A tryptophan sits among the loops that form the binding site on this target, a Tlde1 domain-containing protein from Rhodanobacter. The binder is a helical minibinder of 70 residues. All structures and binding effects described here are computed, and none is a laboratory measurement.

Target sequence: MSWTYHQATGELDHNGKKVATGYAGKRPWQNHPQFQSLPKKGPLPQGKYTIGPPFHDKHTGIYSLRLTPDMHNQMFGRSLFLIHGANSKHPDDSSDGCIVVAPWVRHAIVASGDRVLEVVP

Starting binder: DREFDDEQLIYVAIAYIDSGGARGADDVLRRIDRRVAKYARSGSEEYRDFKHLQRVFREYLRRLRAAAAQ

Co-folded model of the target and the binder:
């Protein structure tokens, strides 16, 4: 009934089962919960998000999914988070805070119909 | 700074946090403090980054010292 992203490991679970591993944030800050408040560098903040439908984003590419934070999330002034694909020039460092996972993972999210994402440490 | 540029210092600080290393951690904090002071007048992205690193690294040292005491 929901997706869970783990900031420290990059693991993405669906209904408690591991589906894939991605990353969030820019190296070397990437995947460090301690830096979730750091704009453009740390992983997206912990909390609940609603996953939007796929769209083409000019910067992040095809099949990007918008993350809308719950009103109770502590966002530290940060905004505009997505689940998107890697930049081919920087396959392991394509995020300024957004979740990066492979195309099949983003398609699996959409196919599931589950639009709730919980971001945890 | 002659020994570490900004990117190298960030990598070293994160390496300490990840490893739990204590030897030399005080020197790393002093270098971070100097970067915060260097960029303070500019209000720059570098100031923001080093200020956050400083906060996290100070907490890291606090935890190390607490663990050593007990």
């Amino acid at each position: 009934m929901s997706w869970t992203y783990h900031q420290a490991t990059g693991e993405l679970d669906h209904n408690g089962k591991k589906v894939a591993t991605g990353y969030a944030g820019k190296r070397p800050w990437q995947n460090h919960p301690q830096f979730q408040s750091l704009p453009k560098k740390g992983p997206l903040p912990q909390g609940k998000y609603t996953i939007g439908p796929p769209f083409h984003d000019k910067h992040t590419g095809i099949y990007s999914l918008r993350l809308t934070p719950d009103m109770h999330n502590q966002m530290f002034g940060r905004s505009l988070f997505l689940i998107h694909g890697a930049n081919s020039k920087h396959p392991d460092d394509s995020s300024d805070g957004c979740i990066v996972v492979a195309p099949w993972v983003r398609h699996a999210i959409v196919a599931s119909g589950d639009r709730v994402l919980e971001v945890v440490p | 700074d002659r020994e570490f540029d900004d990117e190298q210092l960030i990598y070293v600080a994160i390496a300490y946090i990840d490893s739990g290393g204590a030897r030399g951690a005080d020197d790393v904090l002093r270098r971070i403090d100097r970067r915060v002071a260097k960029y303070a007048r500019s209000g720059s992205e570098e100031y923001r980054d080093f200020k956050h690193l400083q906060r996290v690294f100070r907490e890291y040292l606090r935890r190390l010292r607490a663990a050593a005491a007990q």

That tryptophan, the target's W29, meets I10 and I14 from binder helix 1 and D49 and L53 from helix 3. Each design below makes substitutions in the running best, initially the starting binder, and is compared with it.

## Design 1: K51V

Is K51V worth synthesizing if the goal is tighter binding? Likely so, as it is predicted to bind better. Neither lysine nor valine at this helix 3 position keeps a steady hold on the target, so contacts do not explain the gain. K51V is carried forward.

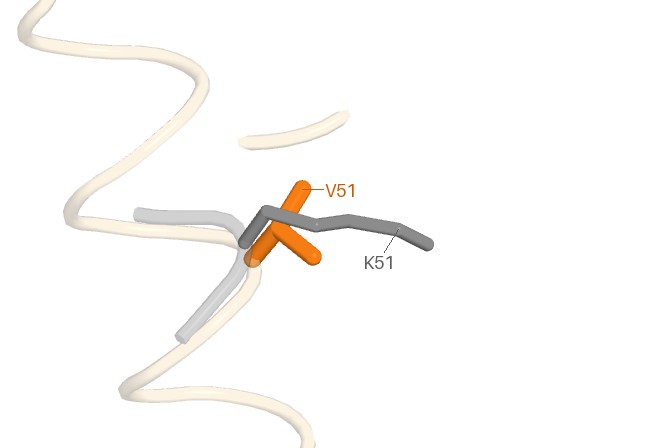
K51V, with the old side chain gray and the new one orange; target residues, blue in close-ups, are too distant to appear. Each close-up shows one of several predicted models, with close polar atoms joined by dashes; some don't hold up in repeat predictions, and the text doesn't count them.

## Design 2: R31Q

Is it correct that R31Q outperforms the running best? Yes, by a large predicted margin. Both residues sit in helix 2 without lasting target contact. Removing a positive charge may help the binder's fold or overall electrostatics, though that is only an inference. R31Q is kept.

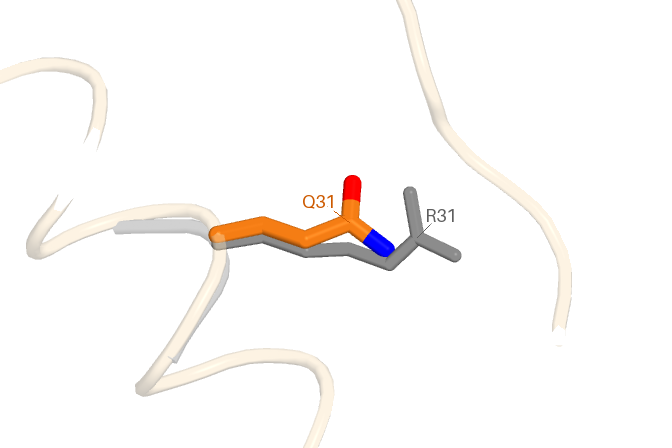
R31Q, with no target residue near enough to draw.

## Design 3: R48T

What is the predicted effect of R48T on binding? Neutral. On helix 3, R48 rests against the target's L38 and P39 and hydrogen bonds to the P39 backbone, but lies near the like charge of target K41. Threonine only grazes L38 and P39, while binder D49 gains packing against K41. Lost contact and relieved repulsion may cancel. The running best keeps R48.

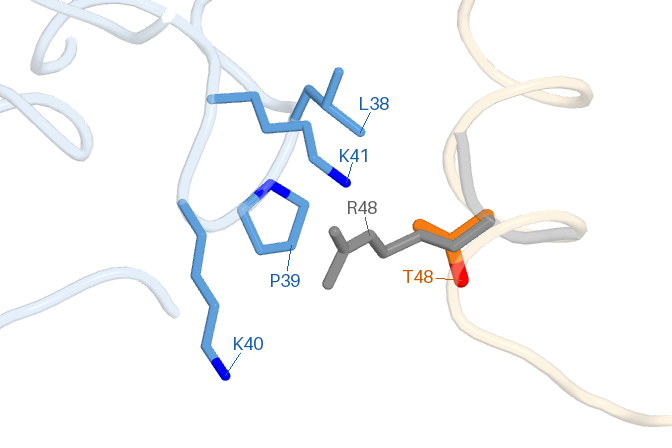
R48T beside target L38, P39, K40 and K41.

## Design 4: V56F

Does V56F enhance binding? No, predicted binding falls sharply. V56, on helix 3, fits against the target's Q34 and F35. With phenylalanine the binder cannot be placed reliably, which suggests too little room for the ring. Valine stays.

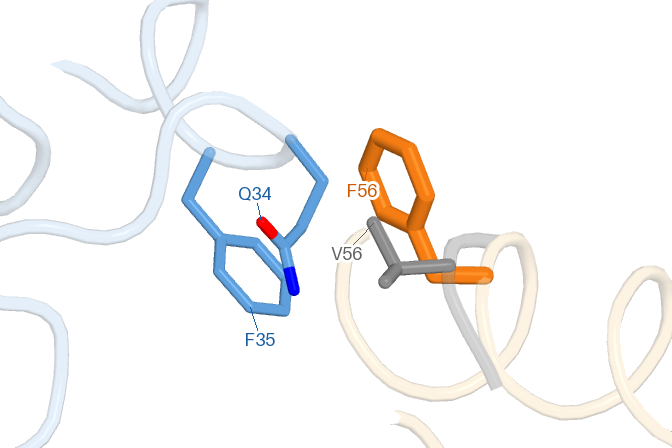
V56F with target Q34 and F35.

## Design 5: D18S

D18S would impair recognition of the target: true or false? True, and severely, according to the prediction. D18 on helix 1 lies against the target's H32 and hydrogen bonds to it, whereas serine hardly reaches it. A carboxylate suits a histidine partner, and serine is probably too short to stand in. D18 is retained.

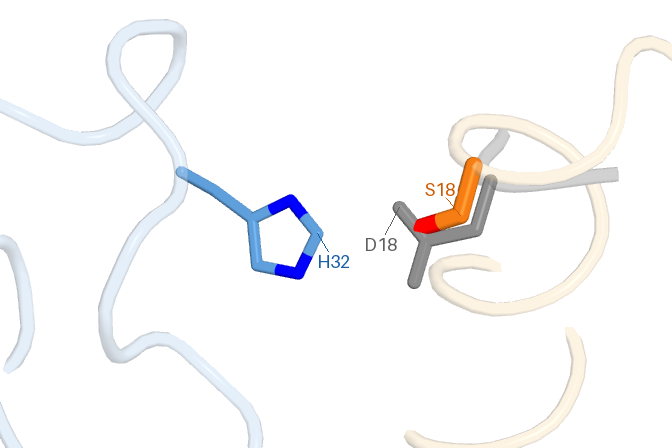
D18S next to target H32.

## Design 6: I14L/R48W/R55T

Is I14L/R48W/R55T worth making for tighter binding? No, it is expected to bind far worse. Binder I14 touches the target's P28, W29, H32 and F35, and leucine loses W29. Tryptophan at 48 gives up P39 and merely brushes L38. Threonine at 55, on helix 3, drops the hydrogen bond from R55 to target S37. Binder I10 and D18 also lose their packing against P28 and H32, respectively. No single substitution can be blamed, and none is kept.

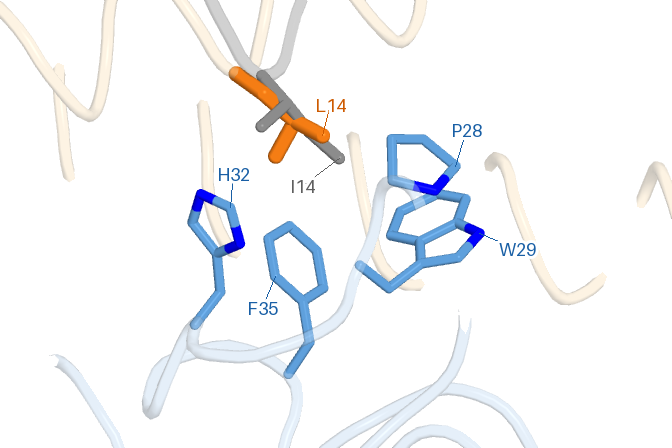
I14L among target P28, W29, H32 and F35.

## Design 7: H52W

Is it fair to say that H52W outperforms the running best? No, its modelled binding is much poorer. Histidine and tryptophan at this helix 3 position both lie against the target's S37 and L38, but binder R55 loses its hydrogen bond to S37. The larger ring may disturb that neighboring interaction. H52 remains.

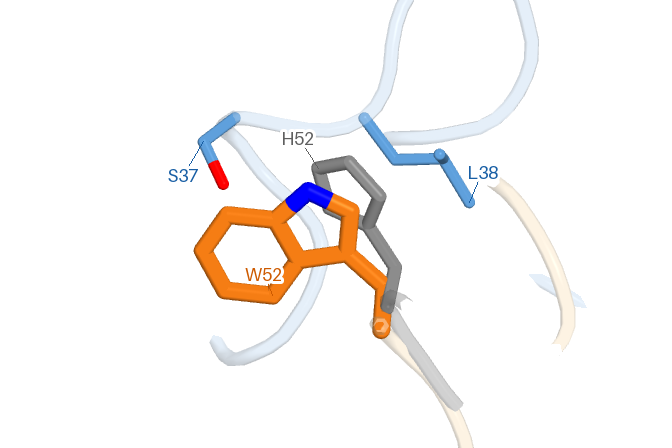
H52W with target S37 and L38.

## Design 8: E45V/R48M/L53F

How is E45V/R48M/L53F predicted to affect binding? Negatively, and by a wide margin. These helix 3 substitutions remove the charge that E45 pairs with target K41, replace the arginine bonded to target P39, and enlarge the leucine against target W29 and F35. No dependable complex emerges, and their separate effects are unresolved. The running best stands.

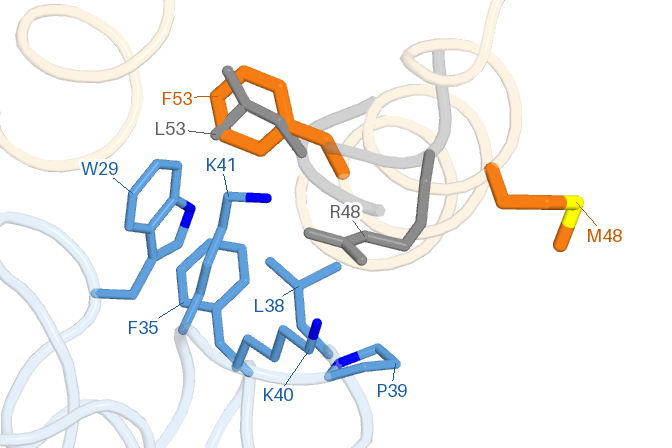
R48M and L53F with target W29, F35, L38, P39, K40 and K41.

## Design 9: I14V

Does I14V strengthen binding? No, it reduces computed binding. Valine keeps isoleucine's branching near the backbone but is a carbon smaller. It still meets the target's P28 and H32 while losing W29 and F35, so reaching those aromatic rings seems to matter. I14 is kept.

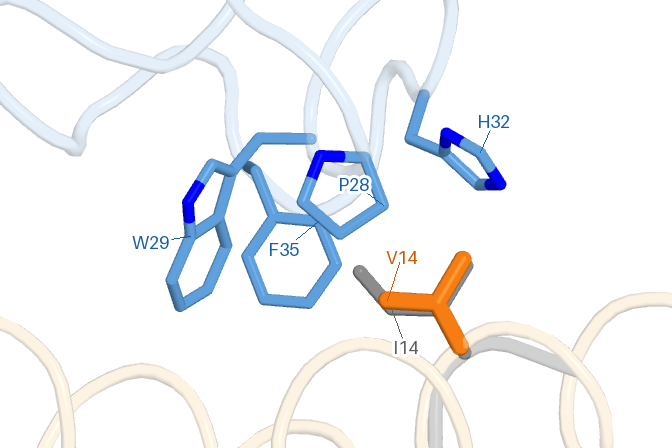
I14V facing target P28, W29, H32 and F35.

## Design 10: D18N/D49Y/L53F

Is it true that D18N/D49Y/L53F would impair recognition? Yes, the predicted loss is large. The design neutralizes the partner of target H32, replaces the aspartate paired with target K41 by a bulky tyrosine, and adds a ring where L53 meets target W29 and F35. Any of these could contribute, but the complex is too uncertain to show new contacts. All are discarded.

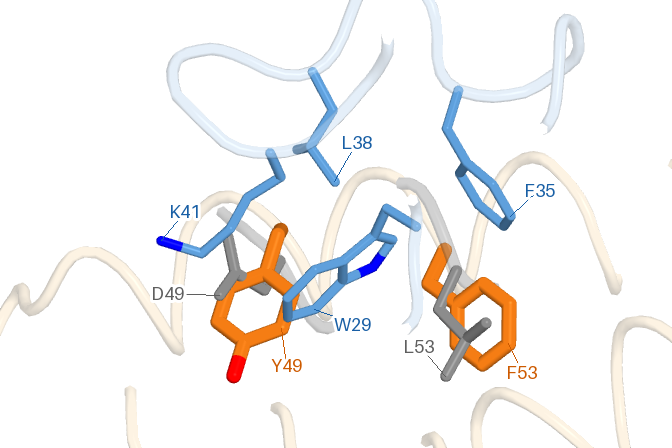
D49Y and L53F with target W29, F35, L38 and K41.

## Design 11: D49A

Would D49A merit synthesis as a tighter binder? No, far weaker binding is predicted. Binder D49 sits against the target's W29 and forms a salt bridge with K41. Alanine has no charge and less reach, and the design finds no convincing placement. Either role of the aspartate, or both, may be needed. D49 stays.

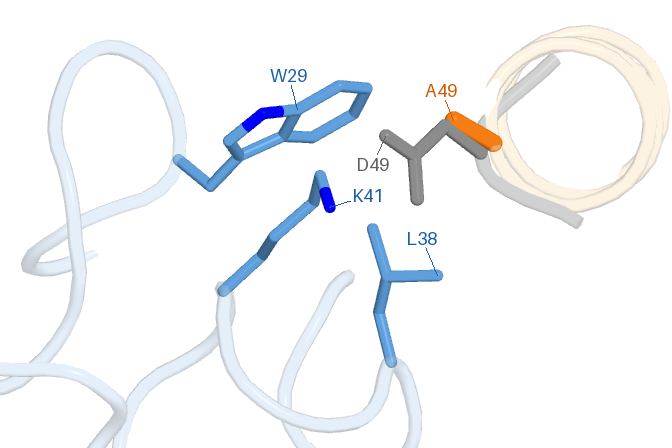
D49A near target W29, L38 and K41.

## Design 12: Y16F/D26E/V28I

Is it accurate to say that Y16F/D26E/V28I outperforms the running best? Yes, it is predicted to bind better. Position 16 on helix 1 loses a hydroxyl, while 26 and 28 on helix 2 each gain a carbon. None engages the target steadily, before or after. Better packing within the binder is a possible cause, but the credit cannot be divided. This design becomes the running best.

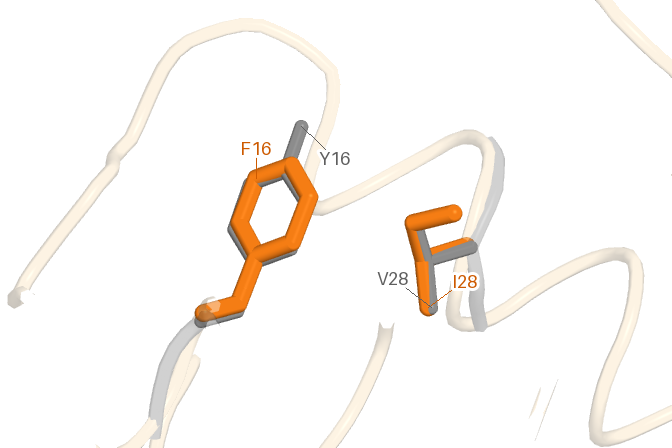
Y16F and V28I, with no target residue within drawing distance.

## Design 13: I10V

What verdict describes the computed effect of I10V on binding? Neutral. Valine preserves isoleucine's contacts from helix 1 to the target's P28 and W29, so the extra carbon appears dispensable here. With no gain, I10 remains.

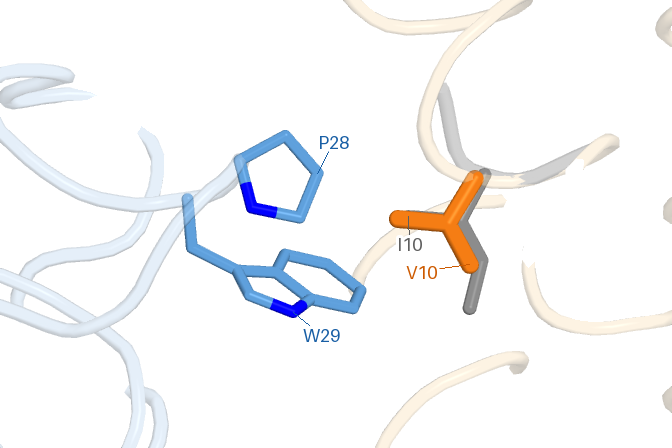
I10V beside target P28 and W29.

## Design 14: I17V/D18E/R48V

Does I17V/D18E/R48V improve binding? No, predicted binding drops steeply. Position 17 on helix 1 only skims target Q34 either way. E18 keeps the hydrogen bond to target H32 but loses the packing, and V48 holds target P39 without L38. Binder D49 gains packing against K41, yet binder I14 loses P28 and W29. The longer glutamate might displace helix 1, though this design does not isolate it. The running best is unchanged.

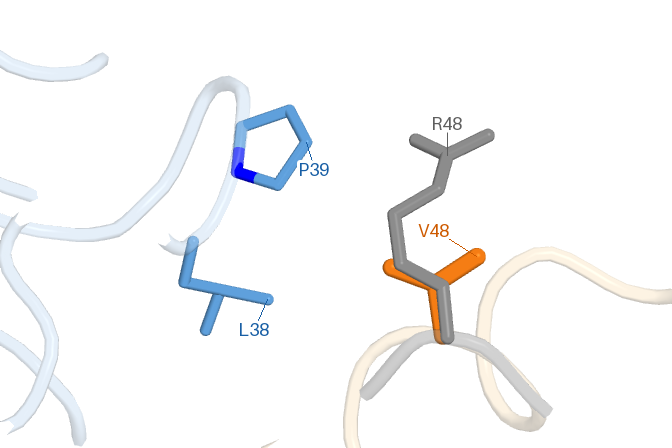
R48V with target L38 and P39.

## Design 15: I14R

True or false: I14R would impair recognition? True, greatly so in the prediction. Arginine brings a long, charged side chain to the largely nonpolar patch that isoleucine covers, the target's P28, W29, H32 and F35. No trustworthy bound arrangement results, plausibly because that shape and charge fit poorly there. Isoleucine is retained.

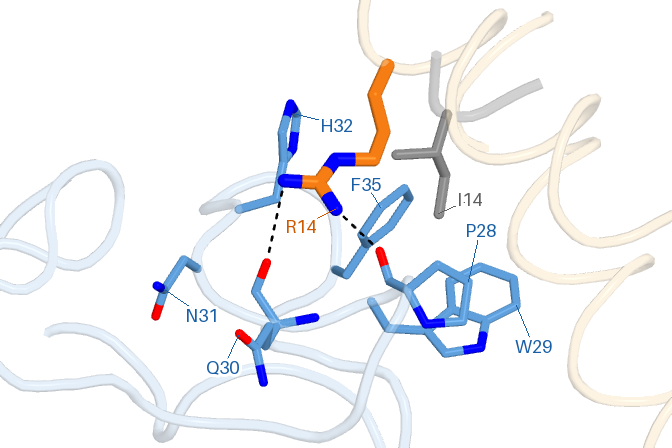
I14R amid target P28, W29, Q30, N31, H32 and F35.

## Design 16: H52W/L53F/V56W

Is H52W/L53F/V56W worth synthesizing for higher affinity? No, it is expected to bind much more weakly. In the running best, H52 hydrogen bonds to target S37 and touches L38, while binder L53 and V56 cover target W29, Q34 and F35. Enlarging them together probably crowds this face of helix 3, although the new contacts cannot be modelled reliably. The design is set aside.

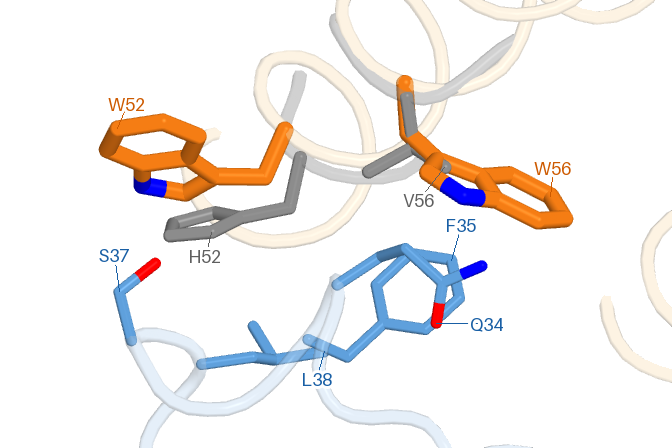
H52W and V56W laid onto the earlier design's pose, with target Q34, F35, S37 and L38.

## Design 17: V56L

Is it correct that V56L beats the running best? No, it is predicted to fall far short. Leucine is hydrophobic like the valine that meets target Q34 and F35, yet the binder's placement becomes uncertain. Together with the phenylalanine and tryptophan designs, this suggests that the position needs a compact side chain. V56 stays.

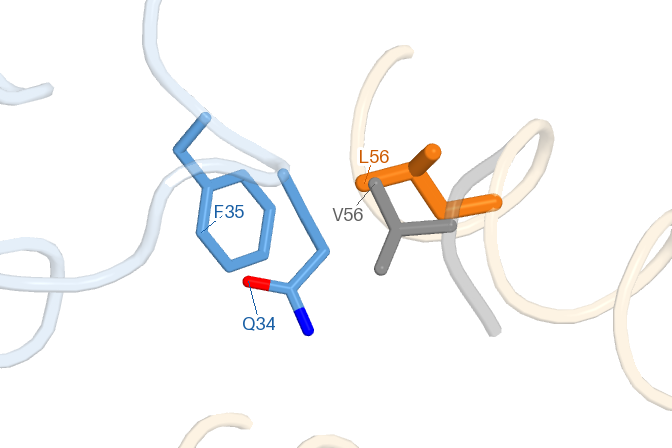
V56L against target Q34 and F35.

## What the target favors

The best design overall is design 12, which carries Y16F/D26E/V28I/R31Q/K51V and is predicted to bind far better than the starting binder.

Its sequence: DREFDDEQLIYVAIAFIDSGGARGAEDILRQIDRRVAKYARSGSEEYRDFVHLQRVFREYLRRLRAAAAQ

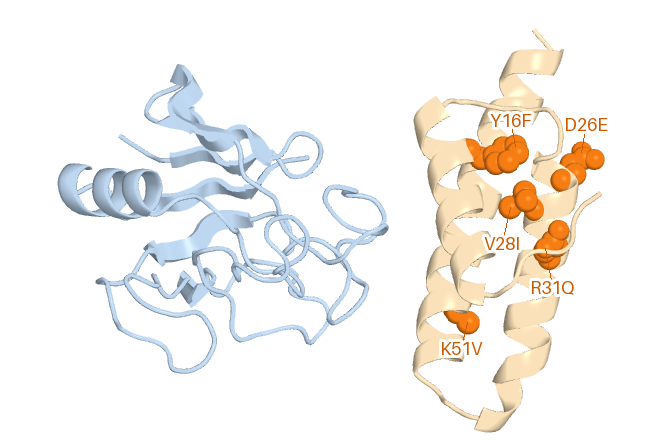
The whole final complex, with the target pale blue, the binder pale orange and side chains that differ from the start as orange spheres.

Every retained substitution lies outside steady contact with the target, so the predictions favor preserving this interface while varying the scaffold around it.

On binder helix 1, they favor isoleucine at 14, spanning the target's P28, W29, H32 and F35, and aspartate at 18 for H32. On helix 3, they favor aspartate at 49 for target W29 and K41, histidine at 52 beside S37 and L38, and compact valine at 56 against Q34 and F35. Binder E45, L53 and R55 supply a salt bridge, nonpolar packing and a hydrogen bond, respectively, but none is tested alone. Binder position 10 tolerates valine, and 48 tolerates threonine.

The predictions argue against shortening or charging binder residue 14, trading the aspartates at 18 and 49 for small neutral residues, and adding bulk at 52 or 56.